Tuning a minibinder against a RimI-like acetylase

The starting design is a 63-residue minibinder with three helices, all resting against a ribosomal protein S18 acetylase RimI-like enzyme from Breznakia.

Target, possibly one domain of the enzyme: MLRNIKISDAKRIVAINSLALGYDASLTLTQNAINTVLTDTKHHILIVYTDNLTDTCLGYVHAEVYTTLYSETMLNVLAIAVDPSSQHKGIGSCLLHALEAKATAMDIHRIRLVSSEFRKAAHAFYEANGYHSDKMQKNYQKSL

Starting binder: SDLGDYLSMSLRERLEVLKRSYRLVMEYAKENGESPEALRKIARFFARRYRELRALIEEEEAQ

Computed backbone of the complex, before any changes:
Amino acid sequence: MLRNIKISDAKRIVAINSLALGYDASLTLTQNAINTVLTDTKHHILIVYTDNLTDTCLGYVHAEVYTTLYSETMLNVLAIAVDPSSQHKGIGSCLLHALEAKATAMDIHRIRLVSSEFRKAAHAFYEANGYHSDKMQKNYQKSL
Amino acid sequence: SDLGDYLSMSLRERLEVLKRSYRLVMEYAKENGESPEALRKIARFFARRYRELRALIEEEEAQ
């Protein structure tokens, strides 16, 4: 089933992020981030795909409302991740369809994302779903 | 990863995923109190994707 995220999903999100994306965040970090998203639903979309019997989170999609001074408002996809133990069920496609439908309901006509150059399966997945890539960008960071 | 699984699906398997997605998304949208207008927009979005995928299937099977 599809539903909005709950704070009780945090342990599953931590596990999925580690196993599917390679991000090892603390439970506290993830809980705090979910609370932030839940208090700003105008600017965040966070949809969970669950097991019908257990309500266990099997995957999620997270996007933000992306506003610039030079383009139409878009959704920026921050993550799509599926528990590797739940592969071969089309969960990732369902989550992407749900996000695109949500954008449509919001009168948002464009979705953007940035994917690591090393995630080749993800690139092929997006391209098969009509996404187009025409530039590369460097990722700069600075600790303050 | 599950994202890579989509590429191994036949077009008919992708159609079944799209049909399941439509059912689940409509249930989600109704539970979230989306307006009748928003529900119609979502339905038209899925109808367009369905027609596009059906056209690809027919083209593939005609070869």

The binder's first helix sits by target Val82 and Phe125. Its second runs past target Cys94 and His97 to Leu2 and Asn4, and its third lies along target Glu100 to Asp107. Every structure and binding effect here is computed, not measured. Each round mutates the baseline, the strongest predicted design up to that point.

What does S1G do to binder Ser1, which grazes target Gln87 and Ala121?

Result: The modelled interaction is essentially unchanged. Gly1 forms a backbone hydrogen bond with target Ala20, to no evident benefit, and the baseline stays.

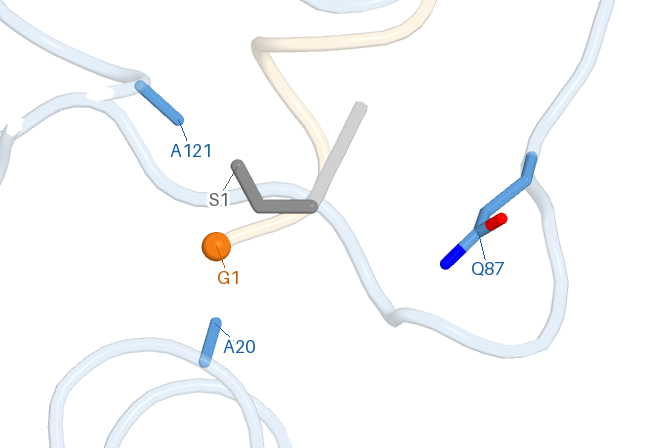
S1G near target Ala20, Gln87 and Ala121, with the old side chain gray, the new one orange and target residues blue. In every panel, a dashed line is a polar contact in that particular model; the text follows the consensus of the predictions, so the two can differ.

How does L7V fare, shortening a binder leucine that lies against target Ala124 and Ala128?

Result: It outperforms in silico and becomes the baseline. Val7 keeps Ala124 and trades Ala128 for Phe125, perhaps seating the helix more snugly, although binder Leu18 leaves target His97.

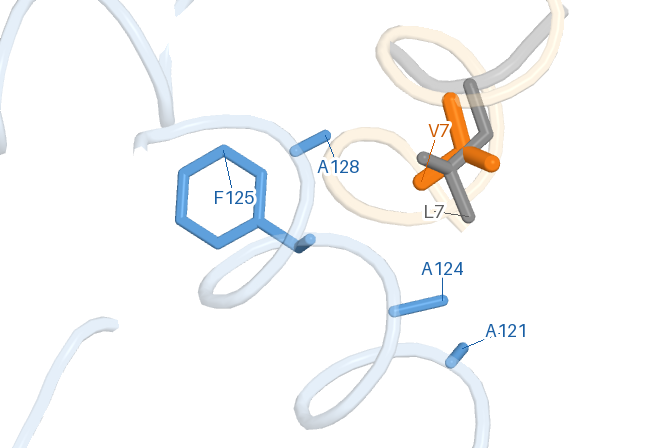
L7V with target Ala121, Ala124, Phe125 and Ala128.

What about R14L with K41I? Binder Arg14 brushes target Ala128, and Lys41 forms a salt bridge with target Asp107.

Result: The pair is a poorer predicted binder. Leu14 has no lasting contact, Ile41 meets target Thr104, and the binder repositions. Losing the charge pair is one plausible cause.

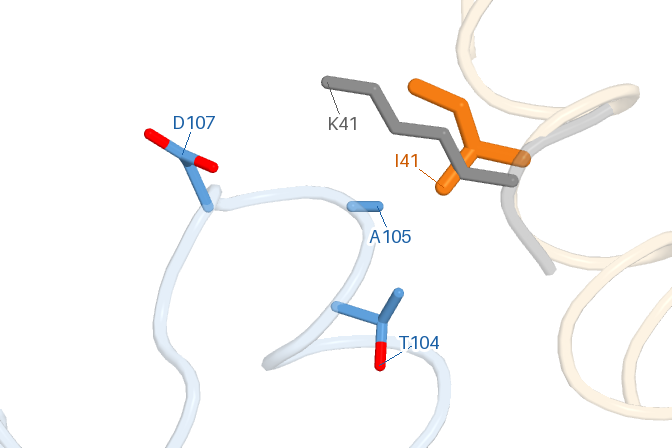
K41I with target Thr104, Ala105 and Asp107.

What happens with K41R and I42L? Binder Lys41 pairs with target Asp107, while Ile42 rests on target Ala101 and Ala105.

Result: The modelled interaction gets much weaker. Arg41 hydrogen-bonds to the backbone of target Thr104 and Ala105 instead of pairing with Asp107, and Leu42 exchanges Ala105 for Thr104. Preserving charge and hydrophobicity seems insufficient when shape changes.

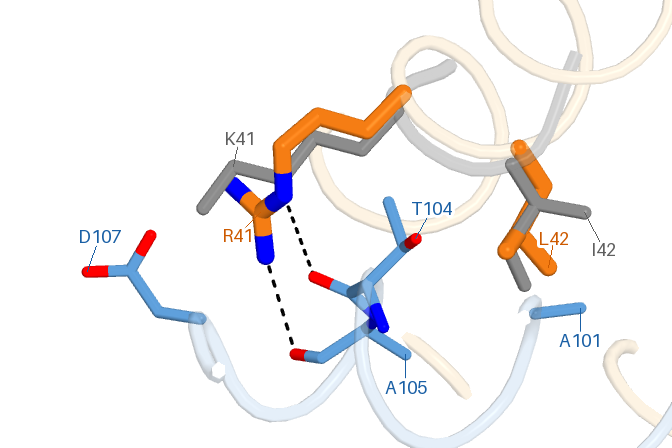
K41R and I42L with target Ala101, Thr104, Ala105 and Asp107.

How do D2N, L3M, G4R and D5E affect the first helix? Binder Asp2 touches target Val82 and hydrogen-bonds to the Gly90–Gly92 backbone. Leu3 meets target Gly92, Ala122 and Phe125, Gly4 is free, and Asp5 hydrogen-bonds to target His88.

Result: The set is predicted to be tolerated, leaving the baseline in place. Asn2 retains the bonds to Ile91 and Gly92, while Met3 reaches target Ile80, Arg4 meets Ala121 and Glu5 moves to Lys89. Gains and losses may cancel.

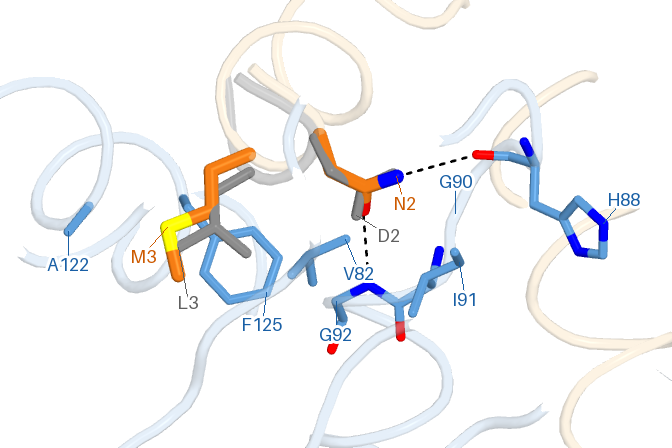
D2N and L3M with target Val82, His88, Gly90–Gly92, Ala122 and Phe125.

What follows from L3A and V17K? Binder Leu3 sits against target Gly92, Ala122 and Phe125, and Val17 against target Gly90.

Result: This variant is less likely to bind, by the model. Ala3 touches target Ala121 and Phe125, Lys17 only skims Lys89, and binder Arg20 switches its hydrogen bond from the Lys89 backbone to target Tyr49. Lost hydrophobic packing at either position could be responsible.

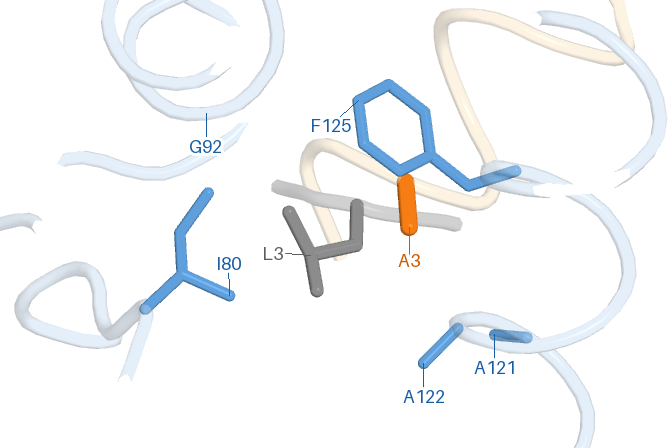
L3A with target Ile80, Gly92, Ala121, Ala122 and Phe125.

How does R14K combine with I42L? Binder Arg14 lightly touches target Ala128, and Ile42 covers target Ala101 and Ala105.

Result: The combination underperforms in silico. Lys14 makes no stable contact, and Leu42 again swaps Ala105 for target Thr104. Its presence in both this setback and the K41R one casts suspicion on leucine here, without isolating it.

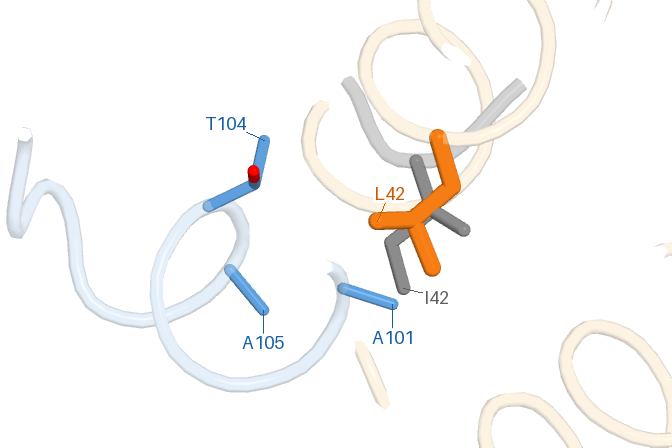
I42L with target Ala101, Thr104 and Ala105.

What do G4A and F45Y bring? Binder Gly4 has no regular partner, and Phe45 leans on target Glu100.

Result: The modelled interaction gets stronger, and both mutations enter the baseline. Tyr45 hydrogen-bonds to Glu100 and adds target Ala101 and Thr104, Ala4 grazes Ala121, and binder Leu18 regains target His97. A hydroxyl suits a carboxylate and alanine favors helices, so either mutation could contribute.

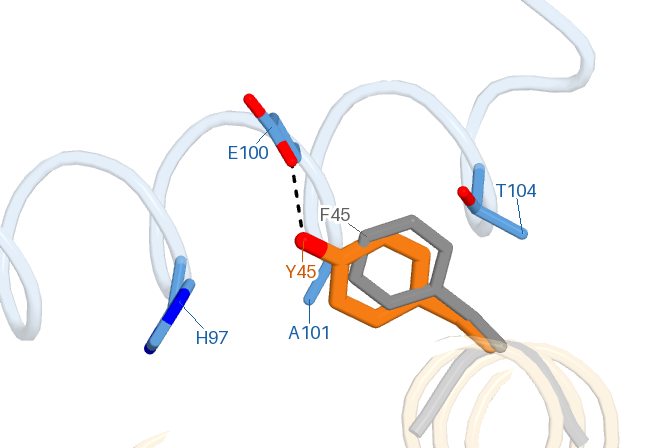
F45Y with target His97, Glu100, Ala101 and Thr104.

What about L3F, R14K, Y22K and E60Y together? Binder Leu3 contacts target Ala122 and Phe125, Arg14 brushes Ala128, and Tyr22 and Glu60 are off the interface.

Result: Predicted binding holds level, so the baseline stands. Phe3 adds target Ile80 and Ala121, perhaps offset by binder Asp2 leaving target Val82. The other new residues make no lasting contact. Lys14 being tolerated here strengthens the suspicion about I42L.

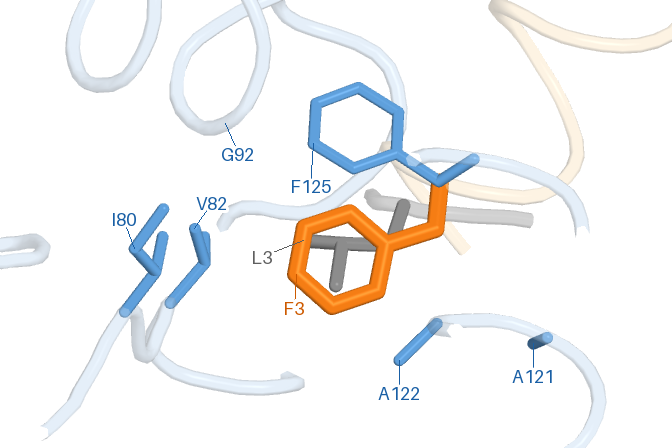
L3F with target Ile80, Val82, Gly92, Ala121, Ala122 and Phe125.

How does L3F behave with the reversal V7L? Binder Leu3 and Val7 share target Phe125, and touch Ala122 and Ala124 respectively.

Result: The variant performs about equally in silico and is not kept. Phe3 again adds target Ile80 and Ala121, while Leu7 holds only Ala124. Valine's earlier advantage may depend on its surroundings.

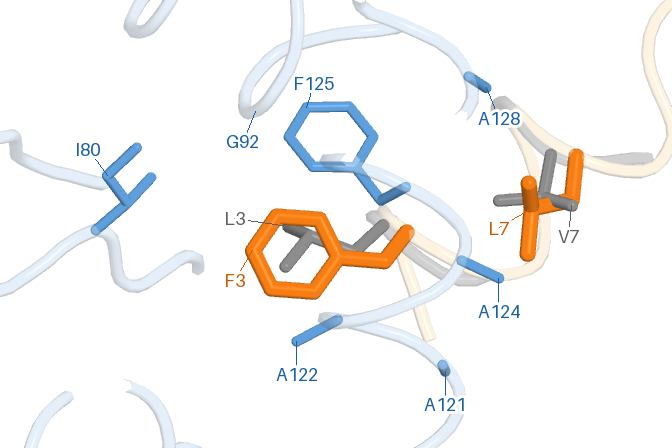
L3F and V7L with target Ile80, Gly92, Ala121, Ala122, Ala124, Phe125 and Ala128.

What does R14Y do alone, replacing the binder arginine that skims target Ala128?

Result: It is predicted to be damaging. Tyr14 gains a hydrogen bond to target Asn129, but the binder moves and its Asp2 loses target Val82 and Gly90. The new contact apparently costs more elsewhere than it provides.

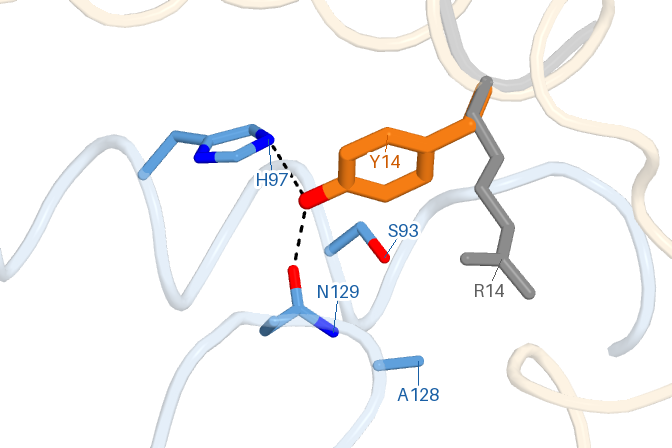
R14Y with target Ser93, His97, Ala128 and Asn129.

And L3F by itself, where binder Leu3 meets target Ala122 and Phe125?

Result: The model finds it about as likely to bind, and the baseline is unchanged. Phe3 keeps both partners and adds target Ile80, suggesting room for a ring but little reward.

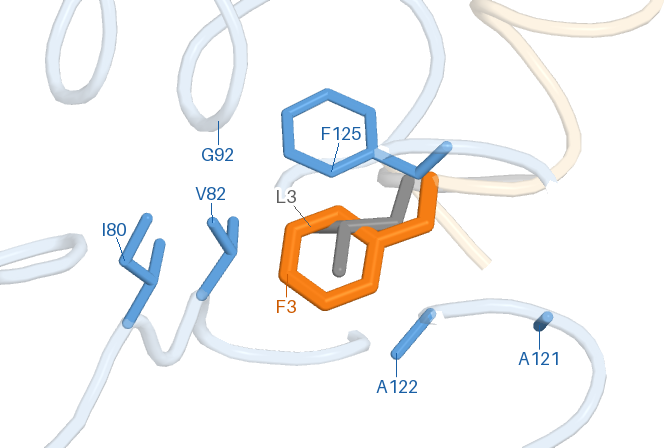
L3F with target Ile80, Val82, Gly92, Ala121, Ala122 and Phe125.

What comes of V25A, trimming the binder valine that faces target Ala98?

Result: The mutation is predicted to be tolerated, but is not adopted. Ala25 still reaches Ala98, so a methyl group seems enough, even though binder Leu18 loses target His97 and Tyr45 loses Ala101.

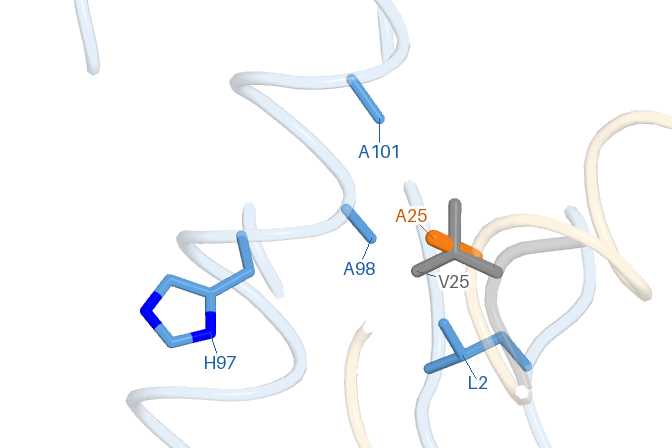
V25A with target Leu2, His97, Ala98 and Ala101.

How do the aromatics V7Y, L24W, A38F and I42W fit? Binder Val7 touches target Ala124 and Phe125, and Leu24 nestles among Met1, Leu2, Tyr49 and Cys94. Binder Ala38 grazes target Ala105, and Ile42 covers Ala101 and Ala105.

Result: This is a far poorer predicted binder. Tyr7 loses Phe125 and Trp24 loses Tyr49, while Phe38 gains nothing and Trp42 adds target Lys102. The rings may be too bulky, though none can be singled out.

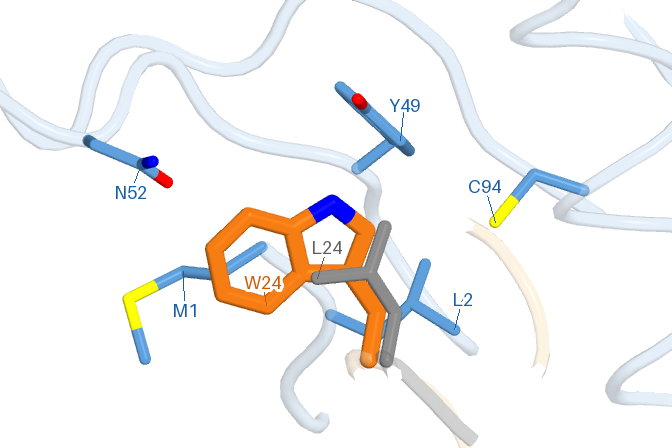
L24W with target Met1, Leu2, Tyr49, Asn52 and Cys94.

What happens with R20D, S21L, Y28N and A38V? Binder Arg20 hydrogen-bonds to the target's Lys89 backbone, and Ser21 to His97 beside Cys94. Binder Tyr28 lies across target Leu2, Arg3, Asn4 and Ile47, hydrogen-bonding to Asn4, and Ala38 skims Ala105.

Result: The variant is far less likely to bind, by the model, which cannot place it reliably. New contacts are therefore unknown, but replacing so much of the second helix's binding face probably removes its anchorage.

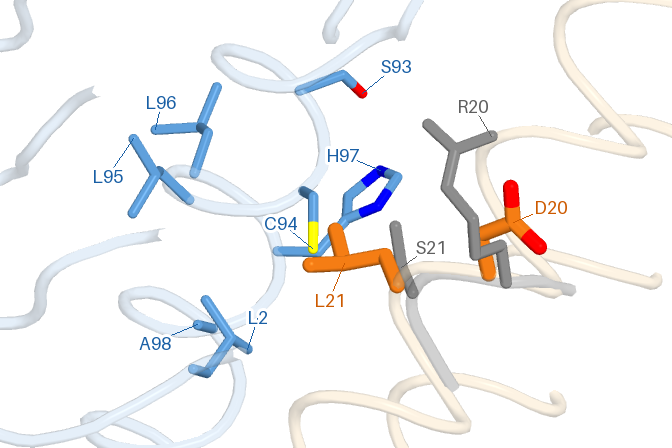
R20D and S21L laid onto the baseline's pose, with target Leu2 and Ser93–Ala98.

What about V7Y, E31T, K41D and F46A? Binder Val7 contacts target Ala124 and Phe125, Glu31 is free, Lys41 pairs with target Asp107, and Phe46 rests against His97.

Result: The modelled interaction gets weaker. Tyr7 keeps only Ala124, Asp41 just brushes target Thr104, and Thr31 and Ala46 have no stable partners. An acid near Asp107 and lost aromatic packing are both plausible costs.

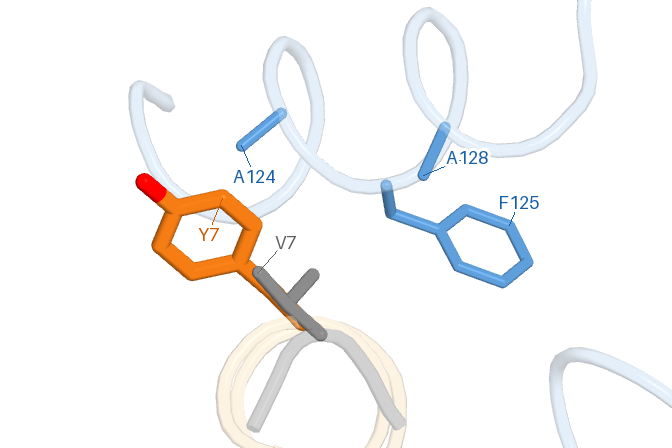
V7Y with target Ala124, Phe125 and Ala128.

How does L3F fare alongside E27V, R49Q and L56A? Binder Leu3 meets target Ala122 and Phe125, Glu27 grazes Met1, and Arg49 and Leu56 are off the interface.

Result: The set is predicted to be advantageous and becomes the baseline. Phe3 adds target Ile80, the other three make no lasting contact, and binder Ser21 loses its hydrogen bond to target His97. Since L3F alone is neutral, the others probably matter, but the contacts do not explain how.

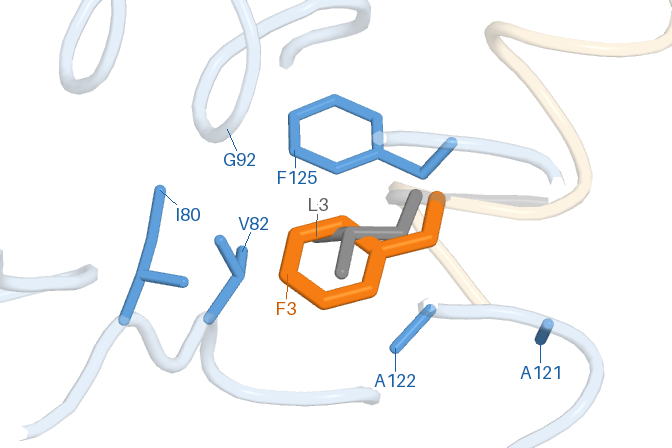
L3F with target Ile80, Val82, Gly92, Ala121, Ala122 and Phe125.

That design is the best overall, a far better predicted binder than the start, with a confidently modelled interface. It carries L3F, G4A, L7V, E27V, F45Y, R49Q and L56A.

Final binder: SDFADYVSMSLRERLEVLKRSYRLVMVYAKENGESPEALRKIARYFARQYRELRAAIEEEEAQ

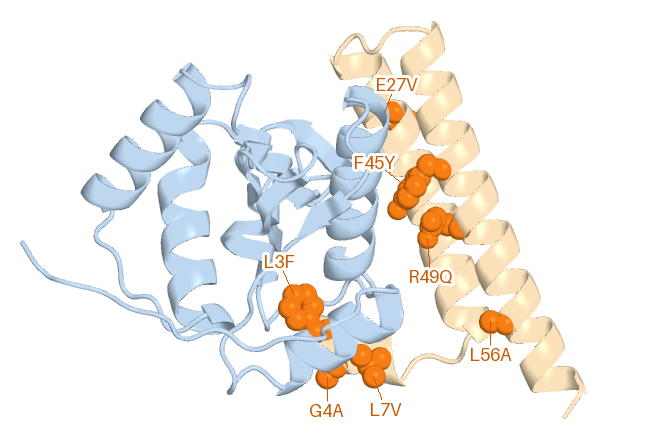
The final complex, with the target pale blue, the binder pale orange and changed side chains as orange spheres.

On the binder's first helix, the predictions favor Asp2 or Asn2 against the target's Ile91–Gly92 backbone, plus leucine, methionine or phenylalanine at position 3 and compact Val7 by target Phe125. On the second, they favor retaining Arg20 by target Lys89, small Ser21 by His97, aliphatic Leu24 by Cys94 and Tyr28 at Asn4, though these are only tested in groups. On the third, they favor Lys41 opposite target Asp107, beta-branched Ile42 over Ala101 and Ala105, Tyr45 bonding to Glu100 and aromatic Phe46 against His97.

The predictions argue against tyrosine at binder position 14 and, less cleanly, against replacing Lys41 or Ile42, shrinking position 3 to alanine, or crowding the interface with large rings. In the model, this target rewards a close fit more than added contacts.